Mutations in a minibinder against a RelE/ParE family toxin

The starting design is an 85-residue minibinder that lays two helices against a largely helical face of its target, a type II toxin-antitoxin system RelE/ParE family toxin from Agarilytica rhodophyticola. All structures and binding outcomes described here are computational estimates, and none has been measured.

Target sequence: MYKLRPLALQDTDNIYLYSVSEFGAVVGEKYYNDIFDAFELLSTRPELGKNHQAAANLKSFPCRSHVIFYRIVAGGIVVSRVLHKSMDVERHI

Starting binder sequence: MEEEEEKAERVRQLRDLLQKAIPKIIPEKFGEALKDRETLREYFKRMLERHRKAYEISEELFDKLIDEVVDRVLEELEKRREEEQ

The two are predicted to dock like this:
Amino acid sequence: MYKLRPLALQDTDNIYLYSVSEFGAVVGEKYYNDIFDAFELLSTRPELGKNHQAAANLKSFPCRSHVIFYRIVAGGIVVSRVLHKSMDVERHI
Amino acid sequence: MEEEEEKAERVRQLRDLLQKAIPKIIPEKFGEALKDRETLREYFKRMLERHRKAYEISEELFDKLIDEVVDRVLEELEKRREEEQ
Repeated sequence: MYKLRPLALQDTDNIYLYSVSEFGAVVGEKYYNDIFDAFELLSTRPELGKNHQAAANLKSFPCRSHVIFYRIVAGGIVVSRVLHKSMDVERHI
Repeated sequence: MEEEEEKAERVRQLRDLLQKAIPKIIPEKFGEALKDRETLREYFKRMLERHRKAYEISEELFDKLIDEVVDRVLEELEKRREEEQ
């Protein structure tokens, strides 16, 4: 299972709006769904991400042009943020 | 805060997101054959299933939201058709 913290949910909303605006509904929805497919994958294989120096127990996993930041919990993950690769992680974590 | 208030807030948040996105998510492939209400309903149920999970919305509330989305899409498609004529 996976859960999104409030800021992570907001990140996915912004990704959805940006993606459909720039690429149209079909391509934008595919992008959005790929992000959530990655959440499903990490919920069952949380070790796939890399440890990240920004915080204790923080892991990162790249997906498309974004990076998923999450923590492992009992039974799955908690997604902390989903940030564009170009963003300064320390300012946004 | 009560669980019912949290559920109502999540529905409101998703509705607000979709209202901003509806003009942008109307696909060019929606021709005359895809203006059938039930076909559109099934399309949006599948497209928005990830949103339902992310917002933790019950299937009952989600069905209501889908009907609202379909209504808005049908209205927008009719508006665009009138403007092109």

On the binder's first helix, Leu17 rests against target Asp13 and Leu17, Lys24 against target Ser21, and Ile25 against target Tyr16 and Val20. On the second, Met47 meets target Glu29, while His51 and Ala54 cover an aromatic patch formed by target Tyr16, Tyr32 and Phe36. Binder Arg50 lies along the last two of these rings and forms a salt bridge with target Asp37. Binder Tyr55 touches target Leu9 and hydrogen-bonds to target Asp13, and binder Glu56, in the following loop, pairs with target Lys3. Each step mutates the incumbent, the best design so far, and is compared with it.

The first step, Arg50His, leaves predicted binding about the same. Histidine gives up the arginine's contacts with target Tyr32, Phe36 and Asp37 and touches target Asn33 instead. Meanwhile, binder Lys20 and Ile25 gain contacts with target Leu17 and Ala25, respectively, which may offset the loss. The starting design remains the incumbent.

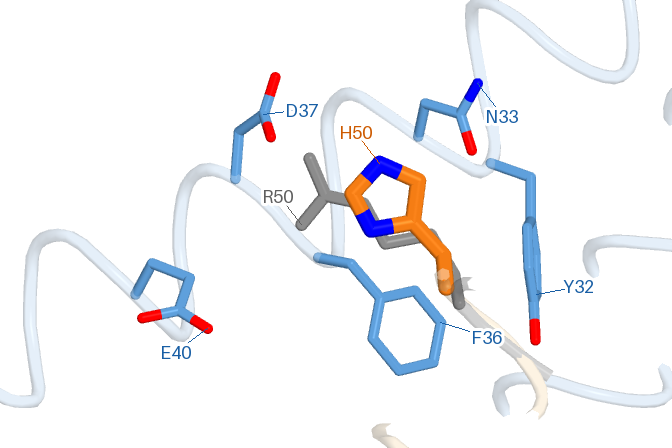
Arg50His near target Tyr32, Asn33, Phe36 and Asp37, with the old side chain in gray, the new one in orange and target residues in blue. The close-ups each come from a single predicted structure, whose polar contacts are dashed; the description keeps to bonds found in a majority of the models.

Ile25Val/Tyr43Ile/Glu56Ile is predicted to bind worse, and the variant cannot be placed reliably on the target. The mutations shorten the side chain facing target Tyr16 and Val20, replace a ring that grazed target Glu29, and remove the charge paired with target Lys3. Their effects cannot be separated, and the set is dropped.

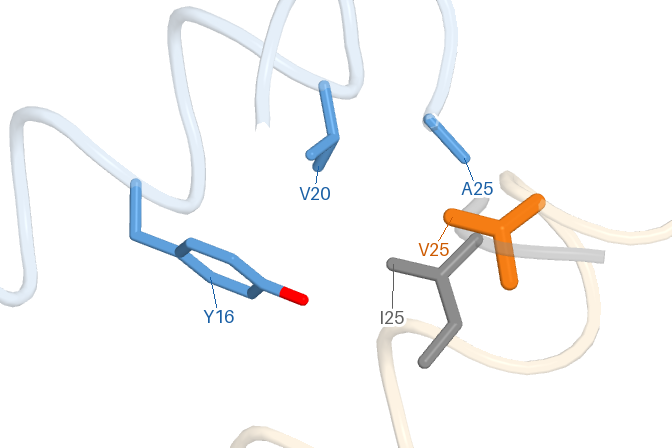
Ile25Val near target Tyr16, Val20 and Ala25, with the variant laid onto the earlier design's pose.

With Lys20Ile, computed binding is essentially unchanged. The lysine only brushes target Leu17, whereas isoleucine makes a fuller hydrophobic contact with it. That closer fit brings no evident benefit, and the binder keeps Lys20.

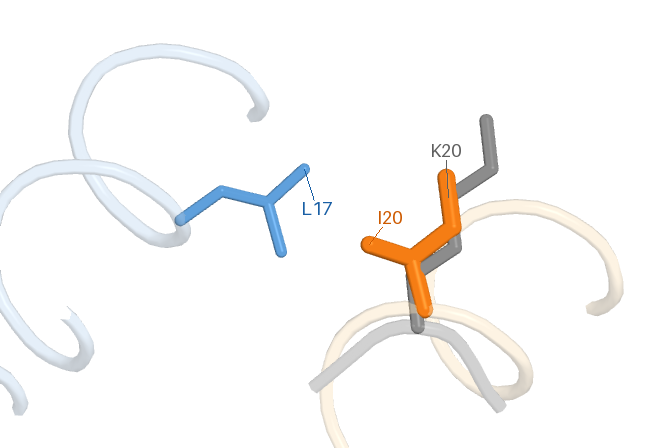
Lys20Ile beside target Leu17.

Leu17Lys/Leu48Trp/His51Ile ranks level with the incumbent. Binder Lys17 still reaches target Leu17 but loses target Asp13, despite its complementary charge. Binder Ile51 keeps target Tyr32 and loses target Tyr16, which the bulky Trp48 skims no more closely than leucine did. The interface appears to tolerate this combination, but it is not retained.

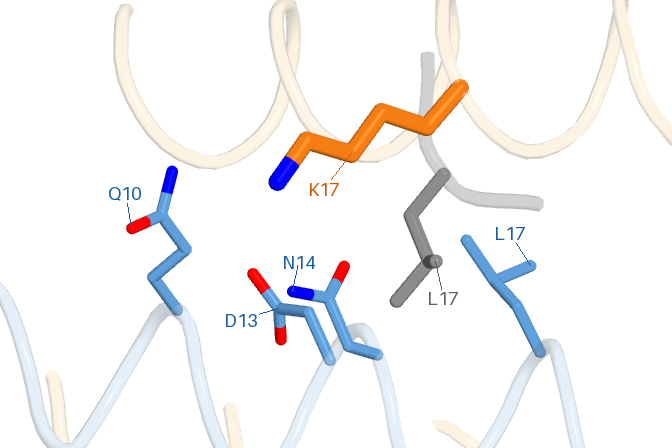
Leu17Lys near target Gln10, Asp13, Asn14 and Leu17.

Lys24Leu is expected to enhance affinity. The new leucine preserves the contact with target Ser21 and adds one with target Leu17, against which binder Lys20 also settles. This part of the target is uncharged and partly hydrophobic, so a compact nonpolar side chain probably suits it better than a flexible, charged one. The variant becomes the incumbent.

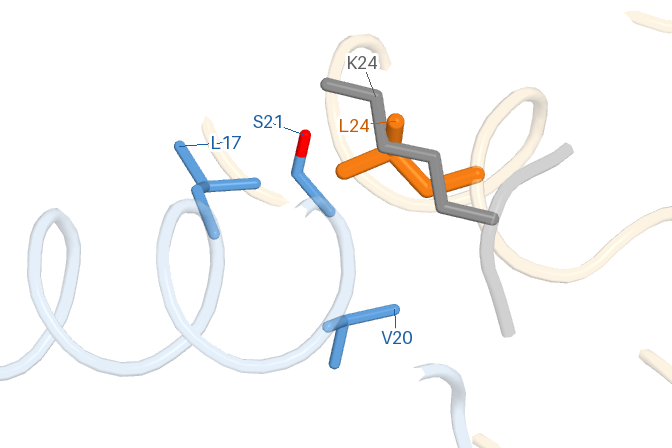
Lys24Leu beside target Leu17, Val20 and Ser21.

Computed binding goes down sharply with Lys20Leu/Tyr43Phe/Met47Ile, and no dependable arrangement of the complex emerges. In the incumbent, binder Lys20 touches target Leu17, Tyr43 hydrogen-bonds to target Tyr16, and Met47 fits among target Tyr16, Glu29 and Tyr32. Phenylalanine lacks the hydroxyl for that bond, and branched isoleucine may not follow methionine's path. Since isoleucine was tolerated at position 20, the second-helix mutations are the likelier causes, though neither is isolated. All three are discarded.

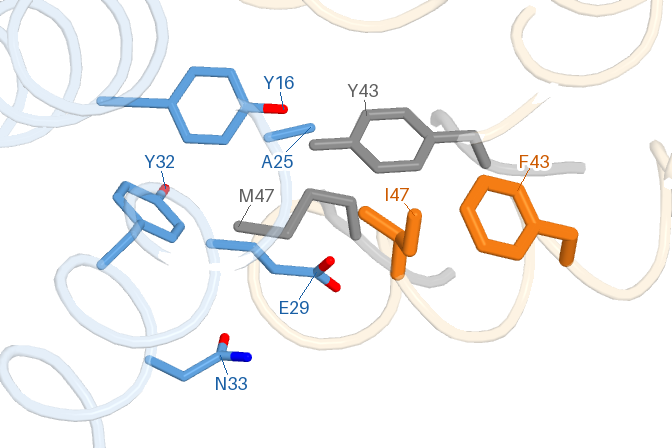
Met47Ile and Tyr43Phe near target Tyr16, Ala25, Glu29, Tyr32 and Asn33.

Ala21Ile/Arg46His/Ala54Val makes little difference to predicted affinity. Both former alanines gain contacts: binder Ile21 reaches target Tyr16, Leu17 and Val20, and binder Val54 reaches target Tyr2 and Phe36. Hydrogen bonds also appear from binder Glu28 to the backbone of target Ala25 and from binder Arg50 to target Asn33. However, target Glu29 loses its salt bridge with binder Arg46 and its contact with binder Met47. The gains and losses may cancel, and the incumbent stands.

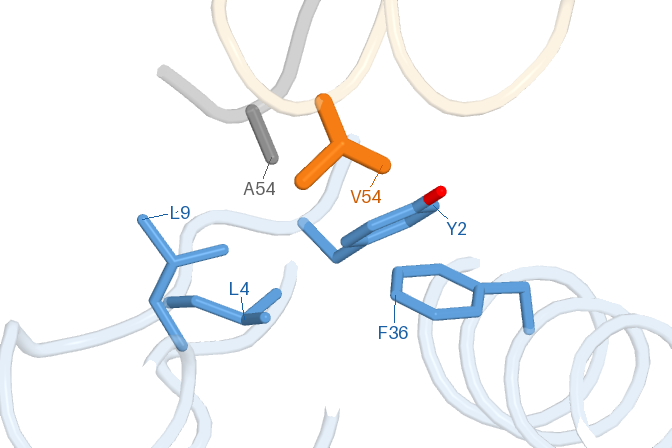
Ala54Val near target Tyr2, Leu4, Leu9 and Phe36.

Leu17Phe/Ala21Glu/Tyr55Trp is predicted to bind much worse, with no trustworthy placement on the target. The set enlarges both the leucine and the tyrosine that flank target Asp13, removing the hydroxyl bonded to it, and puts a negative charge beside target Tyr16 and Leu17. Crowding and the cost of burying a charge are both plausible explanations. None of the mutations is kept.

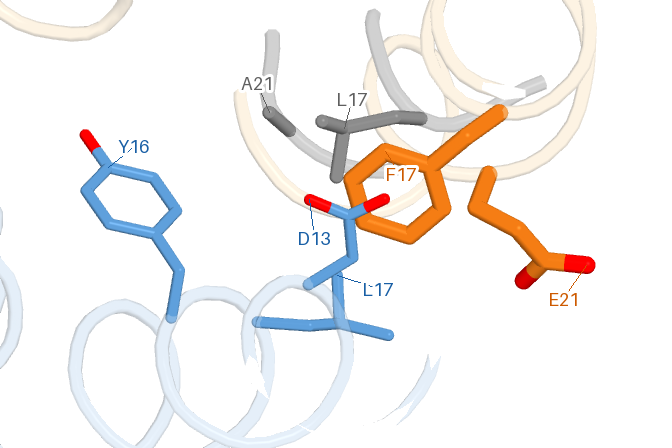
Leu17Phe and Ala21Glu near target Asp13, Tyr16 and Leu17.

Lys20Tyr/Ala21Phe/Arg50Tyr ranks far lower, and its position on the target is uncertain. Two rings are introduced near target Leu17, one where an alanine sufficed. The third replaces an arginine that touches target Phe36, hydrogen-bonds to its backbone and pairs with target Asp37. Added bulk or the lost charge could be responsible, and the variant is set aside.

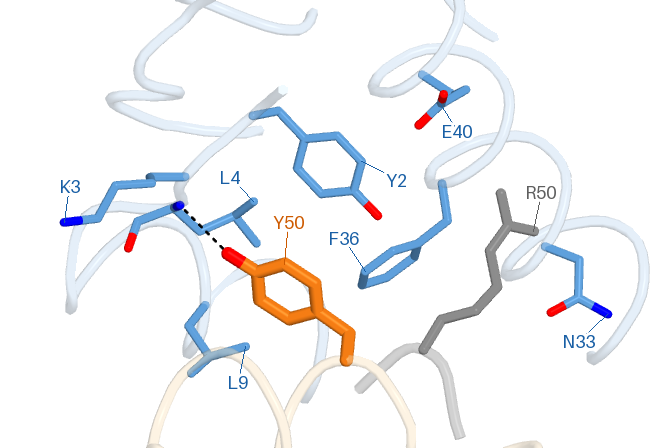
Arg50Tyr near target residues including Leu9, Asn33, Phe36 and Glu40.

Arg50Phe alone is expected to reduce affinity and likewise yields no reliable complex. Phenylalanine might seem a match for target Phe36, but it can form neither the backbone hydrogen bond nor the salt bridge with target Asp37. Histidine was tolerated here in the starting design without that bridge, so the difficulty may be a larger, wholly nonpolar ring at a partly polar site. Binder Arg50 stays.

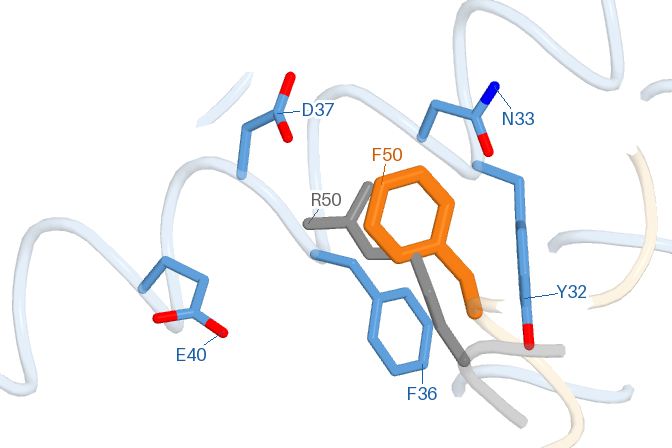
Arg50Phe near target Tyr32, Asn33, Phe36, Asp37 and Glu40.

Ala21Trp is predicted to diminish binding. Tryptophan presses against target Tyr16 and Leu17, which alanine only grazes, and binder Lys29 gains a contact with target Ala25. These added contacts do not explain the decline, although so large a ring may strain the fit of the helix. The alanine is retained.

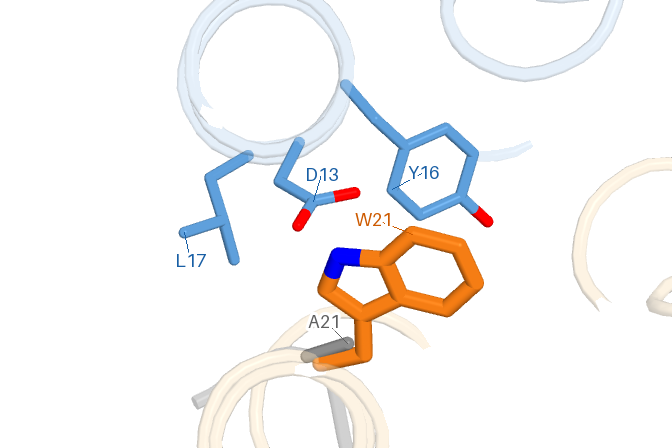
Ala21Trp near target Asp13, Tyr16 and Leu17.

With Leu17Pro, computed binding falls steeply and the binder has no well-defined placement. The mutation removes the leucine that lies against target Asp13 and Leu17. Proline also lacks the backbone amide hydrogen needed within a helix, so it probably distorts a segment that carries several interface residues. It is not adopted.

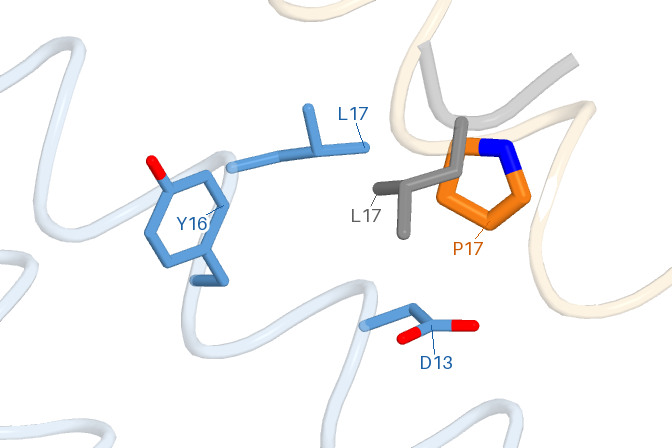
Leu17Pro near target Asp13, Tyr16 and Leu17.

Tyr55His is predicted to boost binding substantially. Histidine keeps both of the tyrosine's interactions, the contact with target Leu9 and the hydrogen bond to target Asp13. The differences appear elsewhere, as binder Leu17 gains target Tyr16 and binder Arg50 regains target Tyr32. One interpretation is that the shorter ring satisfies the aspartate while allowing both helices to seat more closely. This variant is the new incumbent.

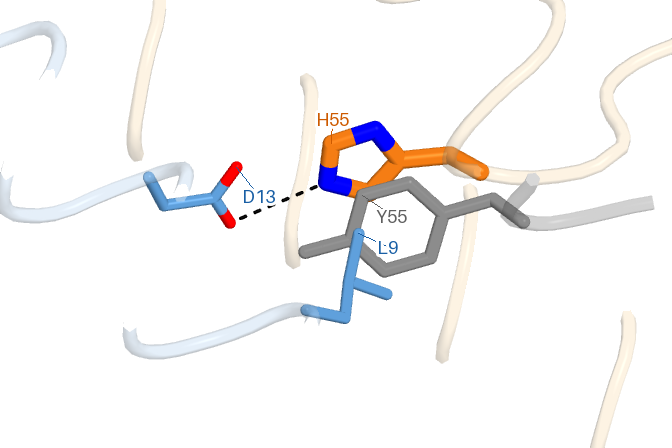
Tyr55His beside target Leu9 and Asp13.

Leu17Arg/Arg50Val/His51Asn is expected to reduce affinity greatly, and the modelled complex is unreliable. Binder Leu17 had been touching target Asp13, Tyr16 and Leu17, while Arg50 spanned target Tyr32, Asn33, Phe36 and Asp37. Binder His51 lay against target Tyr16 and Tyr32 and hydrogen-bonded to the latter. Valine and asparagine probably cover much less of this aromatic patch, but with three central positions altered, no single cause can be assigned. The incumbent is unchanged.

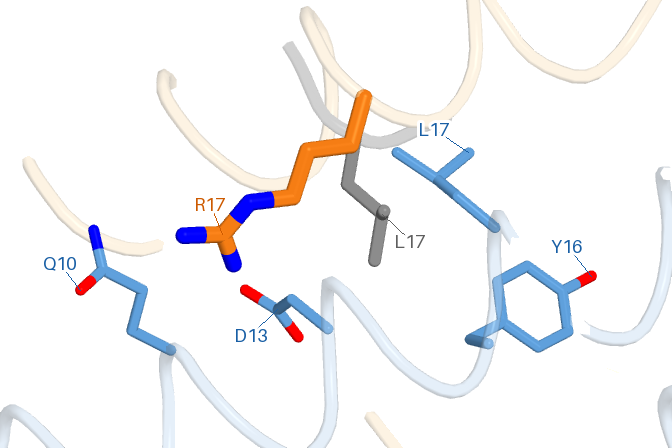
Leu17Arg near target Gln10, Asp13, Tyr16 and Leu17, with the variant laid onto the earlier design's pose.

Arg50Lys/His55Thr/Glu56Asp ranks much lower, although the mutations look fairly mild. Binder Lys50 keeps the salt bridge with target Asp37 but loses target Tyr32 and the hydrogen bond to the backbone of target Asn33. Binder Thr55 still touches target Leu9 but no longer bonds to target Asp13, and the shorter Asp56 hardly reaches target Lys3. Binder Gln13 also loses a hydrogen bond to target Asp13, and binder His51 and Ile25 lose contacts, while Glu28 and Met47 gain some. The pattern suggests that reach and hydrogen-bond geometry matter beyond charge alone. The set is dropped.

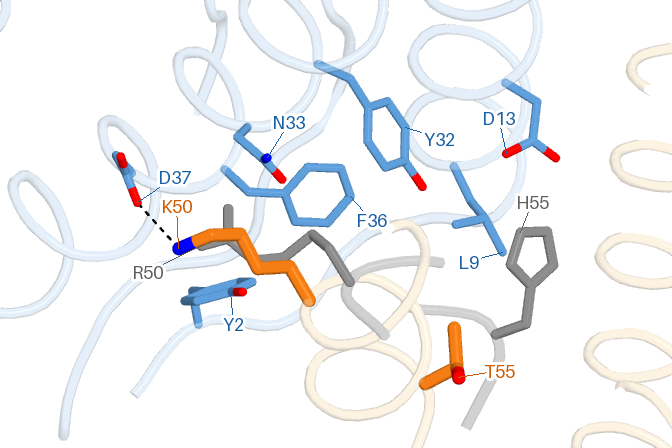
Arg50Lys and His55Thr near target Leu9, Asp13, Tyr32, Asn33, Phe36 and Asp37.

Leu17His/Leu48Phe/Glu56Arg is predicted to bind better. Binder His17 retains the contacts with target Asp13, Tyr16 and Leu17, placing a polar ring beside the aspartate. Binder Phe48 lies against target Tyr16, which leucine only brushed. Arg56 makes no lasting target contact, so the salt bridge with target Lys3 is dispensable in this combination. Elsewhere, binder Ala21 gains target Tyr16, Glu28 gains target Ala25 and Arg50 hydrogen-bonds to target Asn33, while Ile25 loses target Val20. Fuller enclosure of target Tyr16 may account for the improvement, but the mutations can only be credited jointly. All three pass into the incumbent.

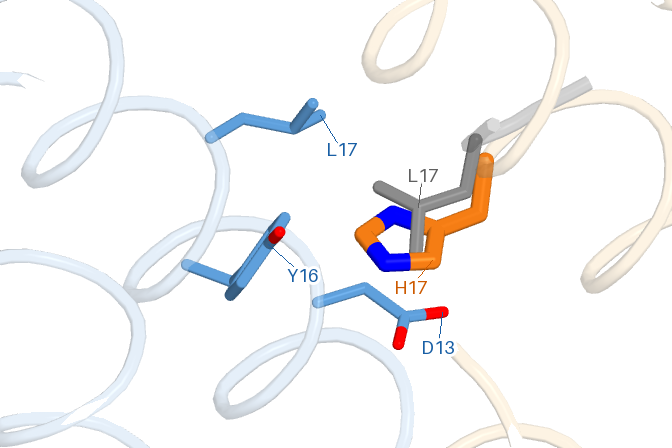
Leu17His near target Asp13, Tyr16 and Leu17.

Computed binding goes up with Glu2Ser/Lys35Asp/Ile57Val. All three binder positions lie in loops and have no consistent contact with the target before or after mutation. The contacts therefore do not explain the gain, and an indirect effect on the binder's shape or charge is only a possibility. The set is carried forward.

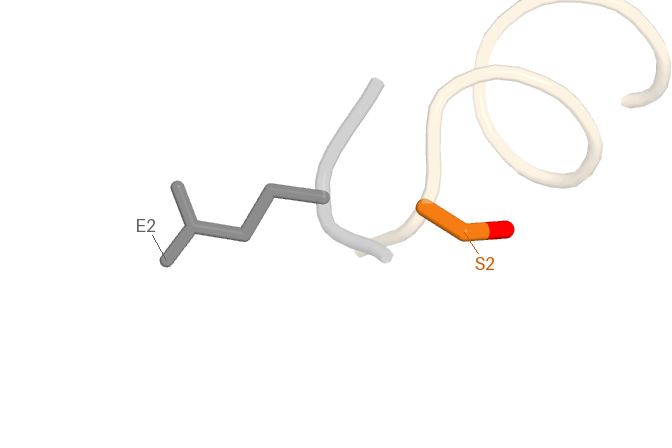
Glu2Ser, with no target residue close enough to be drawn.

Glu28Asp has no appreciable effect on predicted binding. The glutamate touches target Gly24 and Ala25 and hydrogen-bonds to the backbone of the latter, whereas the shorter aspartate only skims Ala25. These peripheral interactions appear to contribute little, and the binder keeps Glu28.

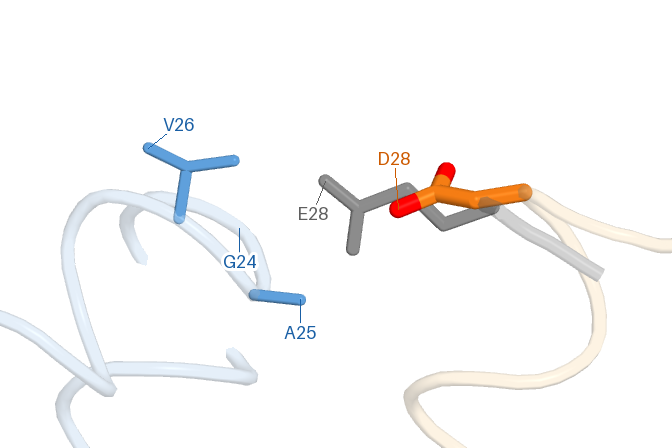
Glu28Asp near target Gly24, Ala25 and Val26.

The best design overall carries Glu2Ser/Leu17His/Lys24Leu/Lys35Asp/Leu48Phe/Tyr55His/Glu56Arg/Ile57Val. It is predicted to bind far better than the starting design, and its interface is modelled with confidence.

Final binder sequence: MSEEEEKAERVRQLRDHLQKAIPLIIPEKFGEALDDRETLREYFKRMFERHRKAHRVSEELFDKLIDEVVDRVLEELEKRREEEQ

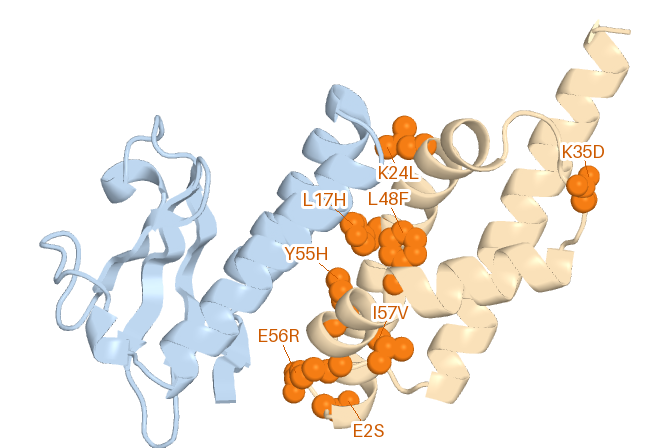
The final complex, with the target in pale blue, the binder in pale orange and the side chains that differ from the start as orange spheres.

The predictions favor a binder that encloses target Tyr16 and covers the neighboring Tyr32 and Phe36 while satisfying the polar groups around them. The clearest preferences, each isolated by a single mutation, are histidine at binder position 55, against target Leu9 and bonded to Asp13, and leucine at position 24, beside target Val20 and Ser21. Binder His17, Ala21, Phe48 and His51 surround target Tyr16 with rings of moderate size and a small nonpolar side chain, although the evidence for His17 and Phe48 comes from a combined step. At position 50, arginine offers both a long side chain for the target's aromatic rings and a polar tip for its Asn33 and Asp37, though histidine was tolerated in the starting design. Binder positions 20 and 28 accept some variation, and Glu56's salt bridge is not required.

The predictions disfavor proline at binder position 17, tryptophan at 21 and phenylalanine at 50. Less certainly, because these changes came in groups, they also argue against shortening the polar side chains at 50 and 55 together, or altering Tyr43 and Met47 together. Extra hydrophobic contact does not reliably improve computed binding to this target, which appears to prefer side chains sized to their sites, with hydrogen-bonding partners kept near its Asp13 and Asp37.